Our target is an IDEAL domain-containing protein from Plasmodium, the genus of parasites that causes malaria; the stretch we work with may be a single domain of it. The binder is a minibinder, a small three-helix protein.

Target sequence: MLEINGNEDSSLNEKNTDGRAFFRNARSRLTYEQFNQFLSNIKKLNNHQQKREETLKKAQAIFGEANSDLYEEFKVLISKHS

Starting binder sequence: MSAREIIEAMKRSLERFAREEGPPPPARLLLLGYIEAMEAKAEEIERAEEEGDEELIEEFLKPVERIYRDIIDIFKRAAKRRRRRRRRR

Modelled complex:
């Protein structure tokens, strides 16, 4: 008899597909100002006012060494979709 | 309709927009970030709902509506950029 509890699988799938867990973690670990700067950085990329390389460079500066694991996740997200 | 229901309806609309073939990949990442910002406001609204403070709930909804407008503008700009490839400036 298997215990069927898809909550963890569903949460993991949503997290990887939509990246929602990434943004929740970033919001939790970044200051309000850093999180807004991060969103503004992505907005410039979306408007074609900034290339992907510069977006990654600015994101690395925002995350810093303390949040380097989040920066690595961001690199994966941006590479998979663009 | 309660304020929580309004926020959930806006989040569903944004998720639908993100799922449809309207937004390019960078806009999708931005949508996810804006959804997280809305979730943070929902937590503030939950506390205001415990106190039954409808005026405070309405004030928290104003920034949520602004984010929604920003996202609609993103979709409009994405549509214009697709057409720009077809015609001259």
């Amino acid at each position: 008899m298997l215990e069927i509890n898809g909550n963890e699988d569903s949460s993991l799938n949503e997290k990887n597909t939509d990246g929602r867990a990434f943004f929740r973690n970033a919001r939790s670990r970044l200051t309000y100002e850093q999180f807004n700067q991060f969103l503004s950085n992505i907005k410039k990329l979306n408007n074609h006012q900034q290339k992907r390389e510069e977006t990654l460079k600015k994101a690395q500066a925002i995350f810093g060494e303390a949040n380097s694991d989040l920066y690595e996740e961001f690199k994966v997200l941006i590479s998979k979709h663009s | 309709m309660s304020a929580r229901e309004i926020i959930e309806a806006m989040k569903r609309s944004l998720e639908r927009f993100a799922r449809e073939e309207g937004p390019p990949p960078p806009a999708r990442l931005l949508l996810l970030g804006y959804i997280e910002a809305m979730e943070a406001k929902a937590e503030e609204i939950e506390r205001a709902e415990e106190e039954g403070d409808e005026e405070l709930i309405e004030e928290f909804l104003k920034p949520v509506e602004r984010i929604y407008r920003d996202i609609i503008d993103i979709f409009k700009r994405a549509a214009k950029r697709r057409r720009r490839r077809r015609r001259r400036r």

The site is helical, and it mixes two characters. There are greasy residues, among them Phe23, Phe35, Leu39, Ile42 and Leu77, and there is a good deal of positive charge, from Arg20, Arg24, Arg27 and Lys43. Tyr32, Asn46 and His81 add polar groups.

The starting binder meets this site with its second helix. Its Leu29 and Leu32 lie against the target's Phe23, Leu30 sits on Ile42 and Lys43, Pro26 covers Leu45 and Asn46, and Glu36 reaches Phe23, Arg24 and Arg27. Every structure and every binding outcome here is the output of a prediction model; none of it has been measured at the bench.

Each candidate changes one or two residues of the incumbent, the best design so far. Try to call each one before you hear the result.

## Candidate 1: positions 15 and 36

The substitutions are glutamate 15 to alanine and glutamate 36 to aspartate. Glu15, on the first helix, has no steady contact with the target. Glu36 lies against the target's Phe23, Arg24 and Arg27.

Predicted effect on affinity for the pair: detrimental. The incumbent stays. The model finds no placement it trusts, so there are no new contacts to read. Aspartate keeps the negative charge but is shorter, so it may reach the arginines less well; the pair leaves that unproven.

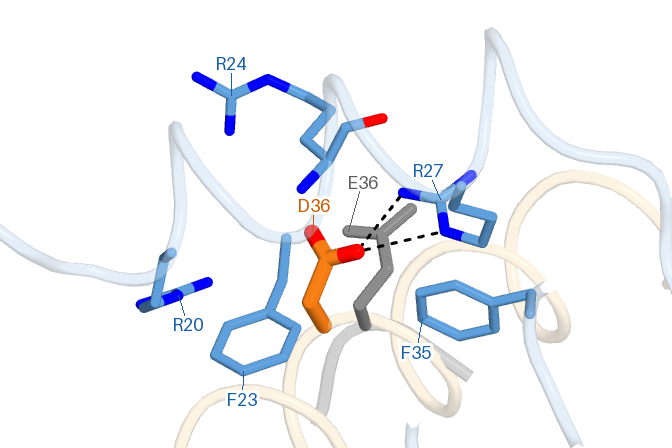
Glutamate 36 to aspartate, with the old side chain in gray, the new one in orange and the target's Phe23, Arg24 and Arg27 among the residues in blue. The close-ups each come from a single predicted structure, whose polar contacts are dashed; the discussion ignores those that don't recur across predictions.

## Candidate 2: positions 33 and 81

Now glycine 33 to valine, with arginine 81 to histidine. Gly33 sits mid-helix and lightly brushes the target's Phe23, Phe35 and Leu39. Arg81, on the third helix, only grazes His48.

Due to these two substitutions, the interaction is predicted to be severely undermined, and the incumbent holds. Again the pose is uncertain. Glycine has no side chain, so valine's added bulk may be hard to fit near those target residues, though histidine 81 changes at the same time.

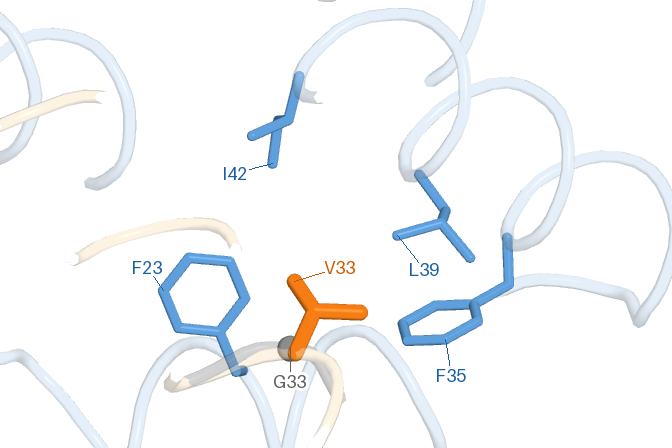
Glycine 33 to valine, shown with the target's Phe23, Phe35, Leu39 and Ile42.

## Candidate 3: positions 27 and 36

Here we have alanine 27 to lysine and, once more, glutamate 36 to aspartate. Ala27 makes a hydrogen bond to the target's Asn46 through its backbone, and Glu36 contacts Phe23, Arg24 and Arg27.

Given both substitutions, the model expects binding that is diminished, and the incumbent remains. No reliable contacts emerge. The shorter acid is a shared suspect with the first candidate, but lysine 27 could equally contribute.

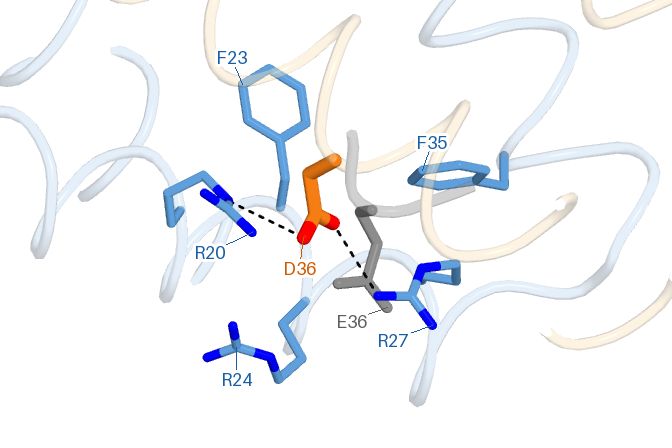
Glutamate 36 to aspartate in the candidate that also carries lysine 27, with the target's Arg20, Phe23, Arg24, Arg27 and Phe35.

## Candidate 4: position 33

A single substitution: glycine 33 to arginine. This is the same small residue beside Phe23, Phe35 and Leu39.

Note on glycine 33 to arginine: predicted binding goes down, and by a lot. We keep the incumbent. The model cannot place this complex with confidence. Arginine is large and charged, and the target residues nearby are mostly greasy, so both size and charge plausibly count against it.

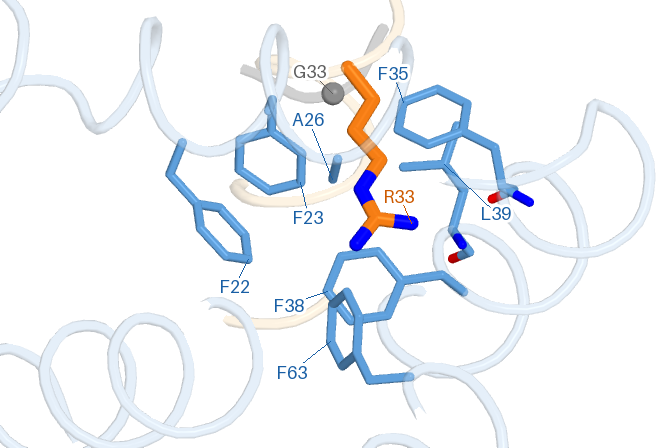
Glycine 33 to arginine, laid onto the earlier design's pose, near the target's Phe23, Phe35 and Leu39.

## Candidate 5: position 29

Next, leucine 29 to histidine. Leu29 packs into a nonpolar patch of the target made by Phe23, Leu77 and Ile78.

The predicted outcome of this substitution is a large loss of binding to the target, so the incumbent carries on. There is no dependable new pose. Histidine is more polar than leucine, which probably suits this greasy patch poorly.

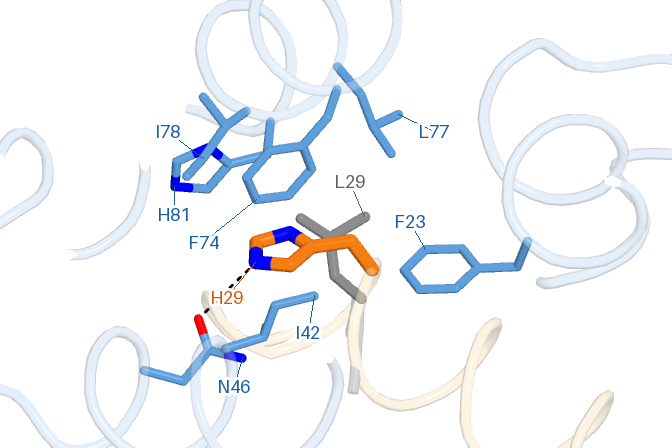
Leucine 29 to histidine, with the target's Phe23, Leu77, Ile78 and His81 among the neighbors.

## Candidate 6: position 30

One residue along, leucine 30 to arginine. Leu30 rests on the target's Ile42 and on Lys43.

The effect on predicted binding is strongly detrimental, and the incumbent is unchanged. The new contacts stay unresolved. A likely reason is charge: arginine brings a positive group toward Lys43, which is already positive, and gives up a nonpolar partner for Ile42.

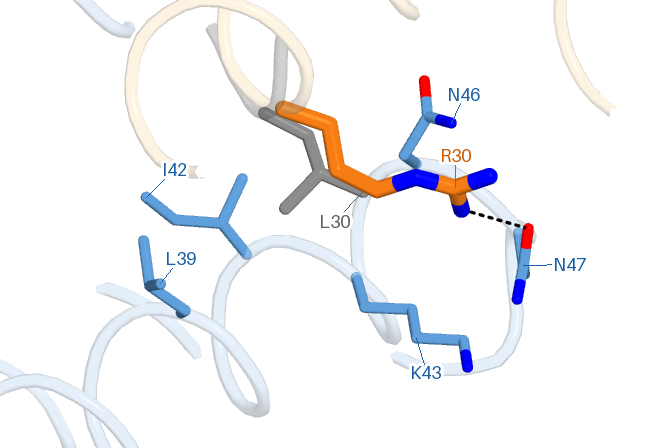
Leucine 30 to arginine, beside the target's Ile42, Lys43, Asn46 and Asn47.

## Candidate 7: positions 28 and 35

This pair is arginine 28 to lysine and isoleucine 35 to glutamine. Arg28 makes only slight contact with the target's His81, and Ile35 has no steady contact at all.

Predicted effect on affinity: detrimental. The incumbent stands. With no trustworthy pose, and so little contact to begin with, the interface doesn't explain this result.

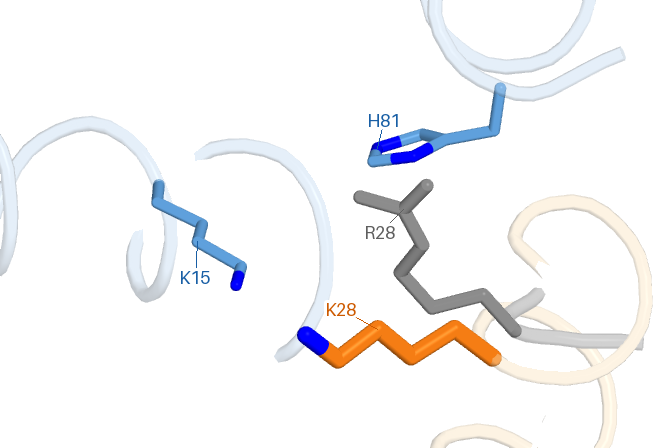
Arginine 28 to lysine, with the target's Lys15 and His81.

## Candidate 8: position 26

Proline 26 to leucine, alone. Pro26 is near the start of the second helix, against the target's Leu45 and Asn46.

Due to this substitution, the interaction is predicted to be greatly reinforced, and this candidate becomes the incumbent. Leu26 covers the same two residues. Elsewhere, the binder's Glu44 now contacts and hydrogen-bonds Tyr32, and Ile74 packs on Lys43. Leucine is a flexible nonpolar side chain, which may suit Leu45 better, but the listed contacts at position 26 don't account for so large a gain.

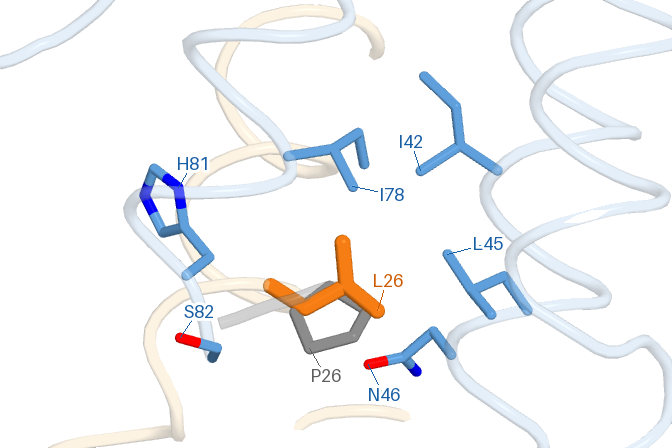
Proline 26 to leucine, with the target's Leu45, Asn46 and His81 among the residues drawn.

## Candidate 9: positions 15 and 70

On the new incumbent, glutamate 15 to aspartate and aspartate 70 to proline. In this pose Glu15 forms a salt bridge with the target's Arg20, and Asp70, on the third helix, forms one with Lys43.

Given these substitutions, the model expects binding that is much diminished. The incumbent stays. Asp15 loses its steady contact, and Pro70 barely meets Lys43. Glu43's salt bridge with Arg27 and Glu44's contacts with Tyr32 vanish too, while a few new packing contacts appear. Lost charge pairing is a reasonable suspect, but the two positions can't be separated.

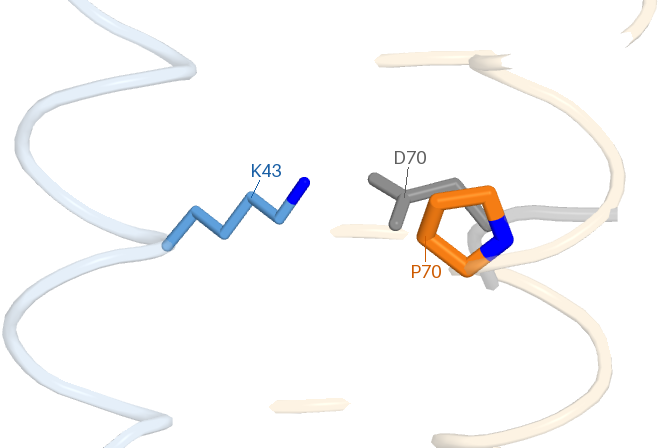
Aspartate 70 to proline, next to the target's Lys43.

## Candidate 10: positions 15 and 81

Glutamate 15 to leucine, with arginine 81 to aspartate. Glu15 bridges to the target's Arg20; Arg81 has no steady contact in the current pose.

Note on this pair: predicted binding stays about where it is, and the incumbent is kept. Neither new residue holds a steady contact. The Arg20 salt bridge therefore looks dispensable, unless the second substitution masks its loss.

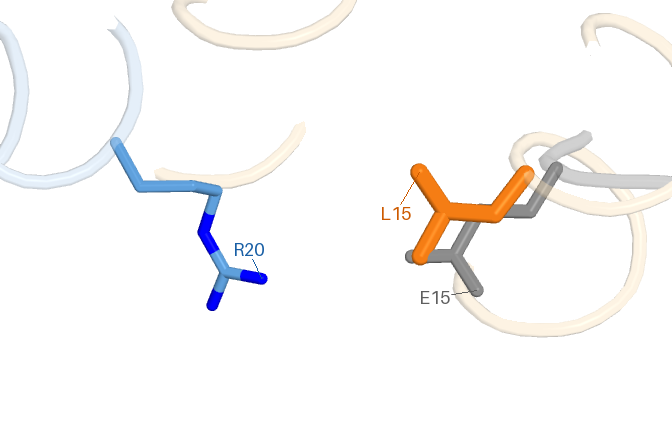
Glutamate 15 to leucine, near the target's Arg20.

## Candidate 11: positions 32 and 63

Leucine 32 to methionine and proline 63 to glutamine. Leu32 packs on the target's Gly19 and Phe23. Pro63, on the third helix, has no steady contact.

The predicted outcome is a gain in binding to the target, and we have a new incumbent. Met32 keeps Gly19 and Phe23 and adds Arg20. Gln63 hydrogen-bonds Tyr32, where Lys41 now also packs, while Glu44 lets go. Methionine stays nonpolar, and glutamine offers the polar group that proline's side chain lacks; how they share the gain is unknown.

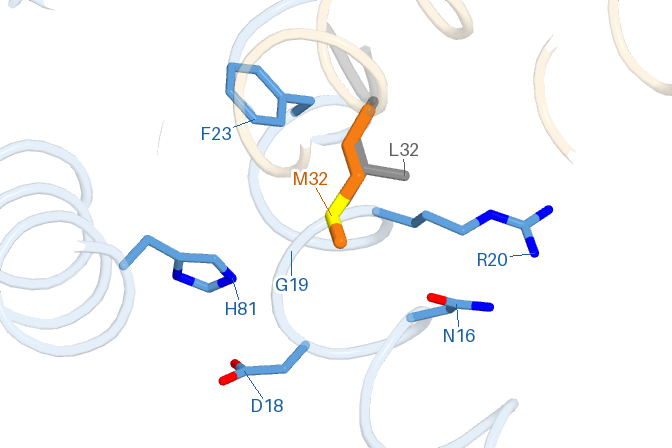
Leucine 32 to methionine, with the target's Gly19, Arg20 and Phe23 among its neighbors.

## Candidate 12: positions 26 and 43

Leucine 26 to serine, plus glutamate 43 to proline. Leu26 packs on the target's Leu45 and Asn46 and shares a backbone-to-backbone hydrogen bond with His81. Glu43 forms a salt bridge with Arg27.

The effect on predicted binding is heavily detrimental, and the incumbent remains. Ser26 hydrogen-bonds Asn46 but no longer packs there, and Pro43 has no steady contact. Lost nonpolar cover and lost charge pairing are both plausible causes.

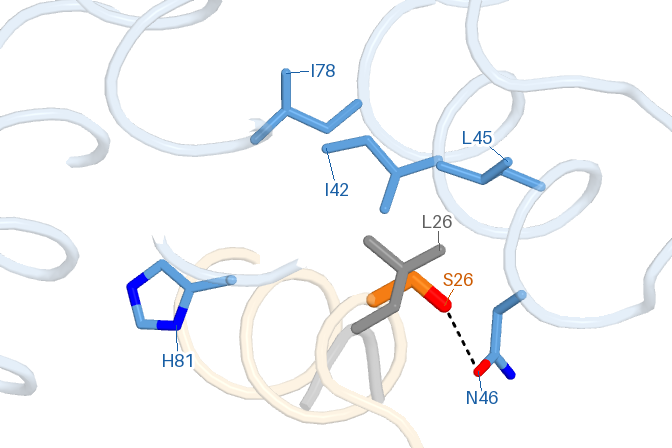
Leucine 26 to serine, with the target's Leu45, Asn46 and His81.

## Candidate 13: positions 29 and 74

Leucine 29 to phenylalanine and isoleucine 74 to tyrosine. Leu29 packs on the target's Phe23, Leu77 and His81; Ile74 packs on Lys43.

Predicted effect on affinity: strongly detrimental. The incumbent holds. Yet the contacts look rich: Phe29 touches more residues than leucine did, including Phe22 and Phe74, and Tyr74 reaches Asn46 and Asn47 while leaving Lys43. The contact list alone doesn't explain the loss.

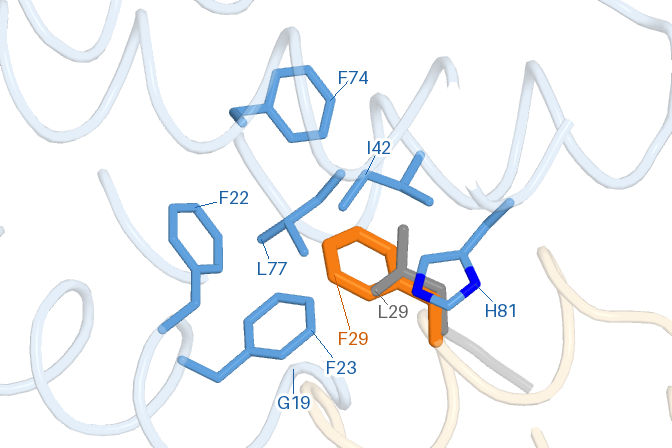
Leucine 29 to phenylalanine in the candidate that also carries tyrosine 74, with the target's Phe22, Phe23, Phe74 and Leu77.

## Candidate 14: position 29

Now leucine 29 to phenylalanine by itself, from the same incumbent and the same contacts with Phe23, Leu77 and His81.

Due to this substitution, the interaction is predicted to be essentially undisturbed, so the incumbent stays. Phe29 again gathers extra contacts, with Phe22, Phe74 and Ile78. Both side chains are nonpolar, which likely explains the tolerance. It also shifts suspicion in the previous pair toward tyrosine 74, alone or in combination.

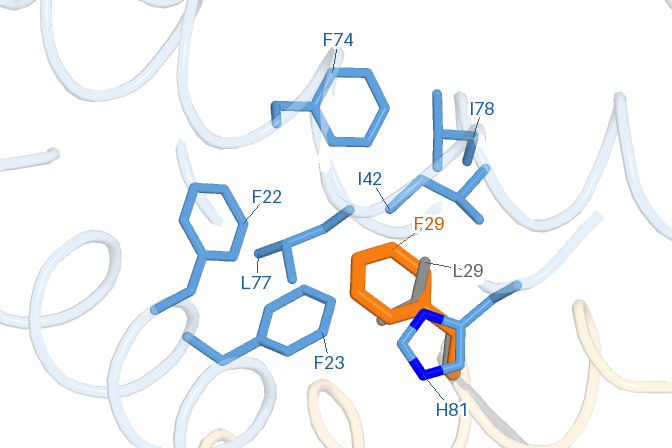
Leucine 29 to phenylalanine on its own, with the target's Phe22, Phe23, Phe74, Leu77 and Ile78.

## Candidate 15: position 41

Lysine 41 to histidine. Lys41 packs on the target's Tyr32 and hydrogen-bonds it.

Given this substitution, the model expects binding that is more or less unaltered, and the incumbent is retained. His41 makes the same two kinds of contact with Tyr32, which fits the result.

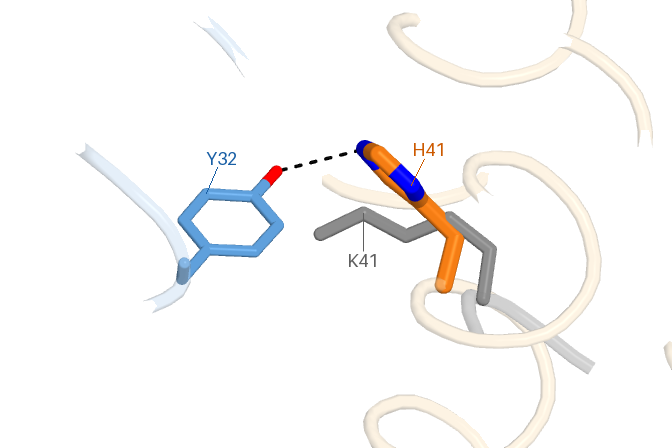
Lysine 41 to histidine, against the target's Tyr32.

## Candidate 16: positions 26 and 36

Leucine 26 to valine and glutamate 36 to isoleucine. Leu26 packs on Leu45 and Asn46 and has its backbone bond to His81. Glu36 contacts Phe23 and forms salt bridges with Arg24 and Arg27.

Note on this pair: predicted binding goes down sharply, and the incumbent survives. Val26 still packs on Leu45 and Asn46, but the bond to His81 is gone. Ile36 packs on Phe23, Arg24, Arg27 and Phe35, yet without charge it can't form salt bridges. That is a likely cost, though valine may add its own.

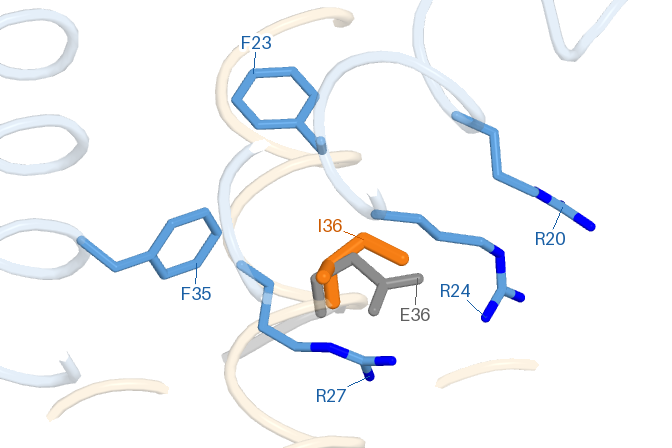
Glutamate 36 to isoleucine, with the target's Phe23, Arg24, Arg27 and Phe35.

## Where the design ends up

The overall best is the incumbent from candidate 11, carrying leucine 26, methionine 32 and glutamine 63. It is predicted to bind far better than the starting design, with a confident interface.

Final binder sequence: MSAREIIEAMKRSLERFAREEGPPPLARLLLMGYIEAMEAKAEEIERAEEEGDEELIEEFLKQVERIYRDIIDIFKRAAKRRRRRRRRR

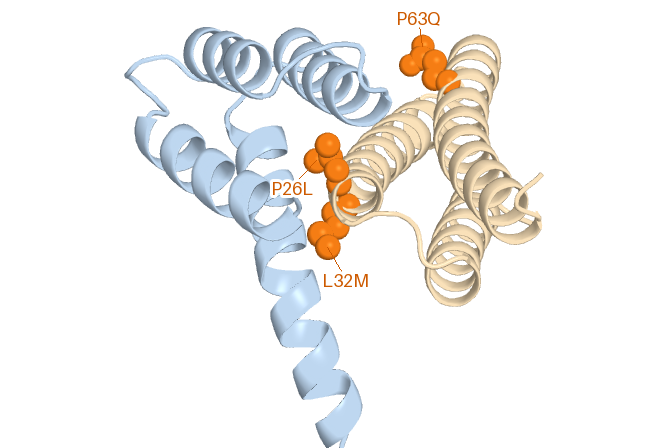
The whole final complex, with the target in pale blue, the binder in pale orange and the side chains that differ from the start as orange spheres.

## What this target wants from a binder

The predictions favor a second helix that does most of the work. At position 26 they favor leucine: it clearly beats proline, while serine and valine appear only in losing pairs. Position 29 wants a nonpolar side chain, with leucine and phenylalanine about equal and histidine poor. Position 30 should stay nonpolar, since arginine beside Lys43 fares badly. Position 32 accepts leucine or methionine, with methionine in the better design.

Position 33 is best left as glycine; arginine alone fails, and valine fails in a pair. At position 36, keep glutamate facing Arg24 and Arg27. Aspartate and isoleucine both sit in losing pairs, so the case is suggestive rather than settled. Acids at 43 and 70, facing Arg27 and Lys43, look worth keeping with the same caution. The one at 15 seems optional.

Around Tyr32, polar partners do well: lysine or histidine at 41, and probably glutamine at 63. What to avoid is bulk at glycine 33, polar or charged groups in the greasy stretch at 29 and 30, and positive charge brought toward Lys43. And a longer contact list, as tyrosine 74 with phenylalanine 29 shows, doesn't guarantee stronger predicted binding.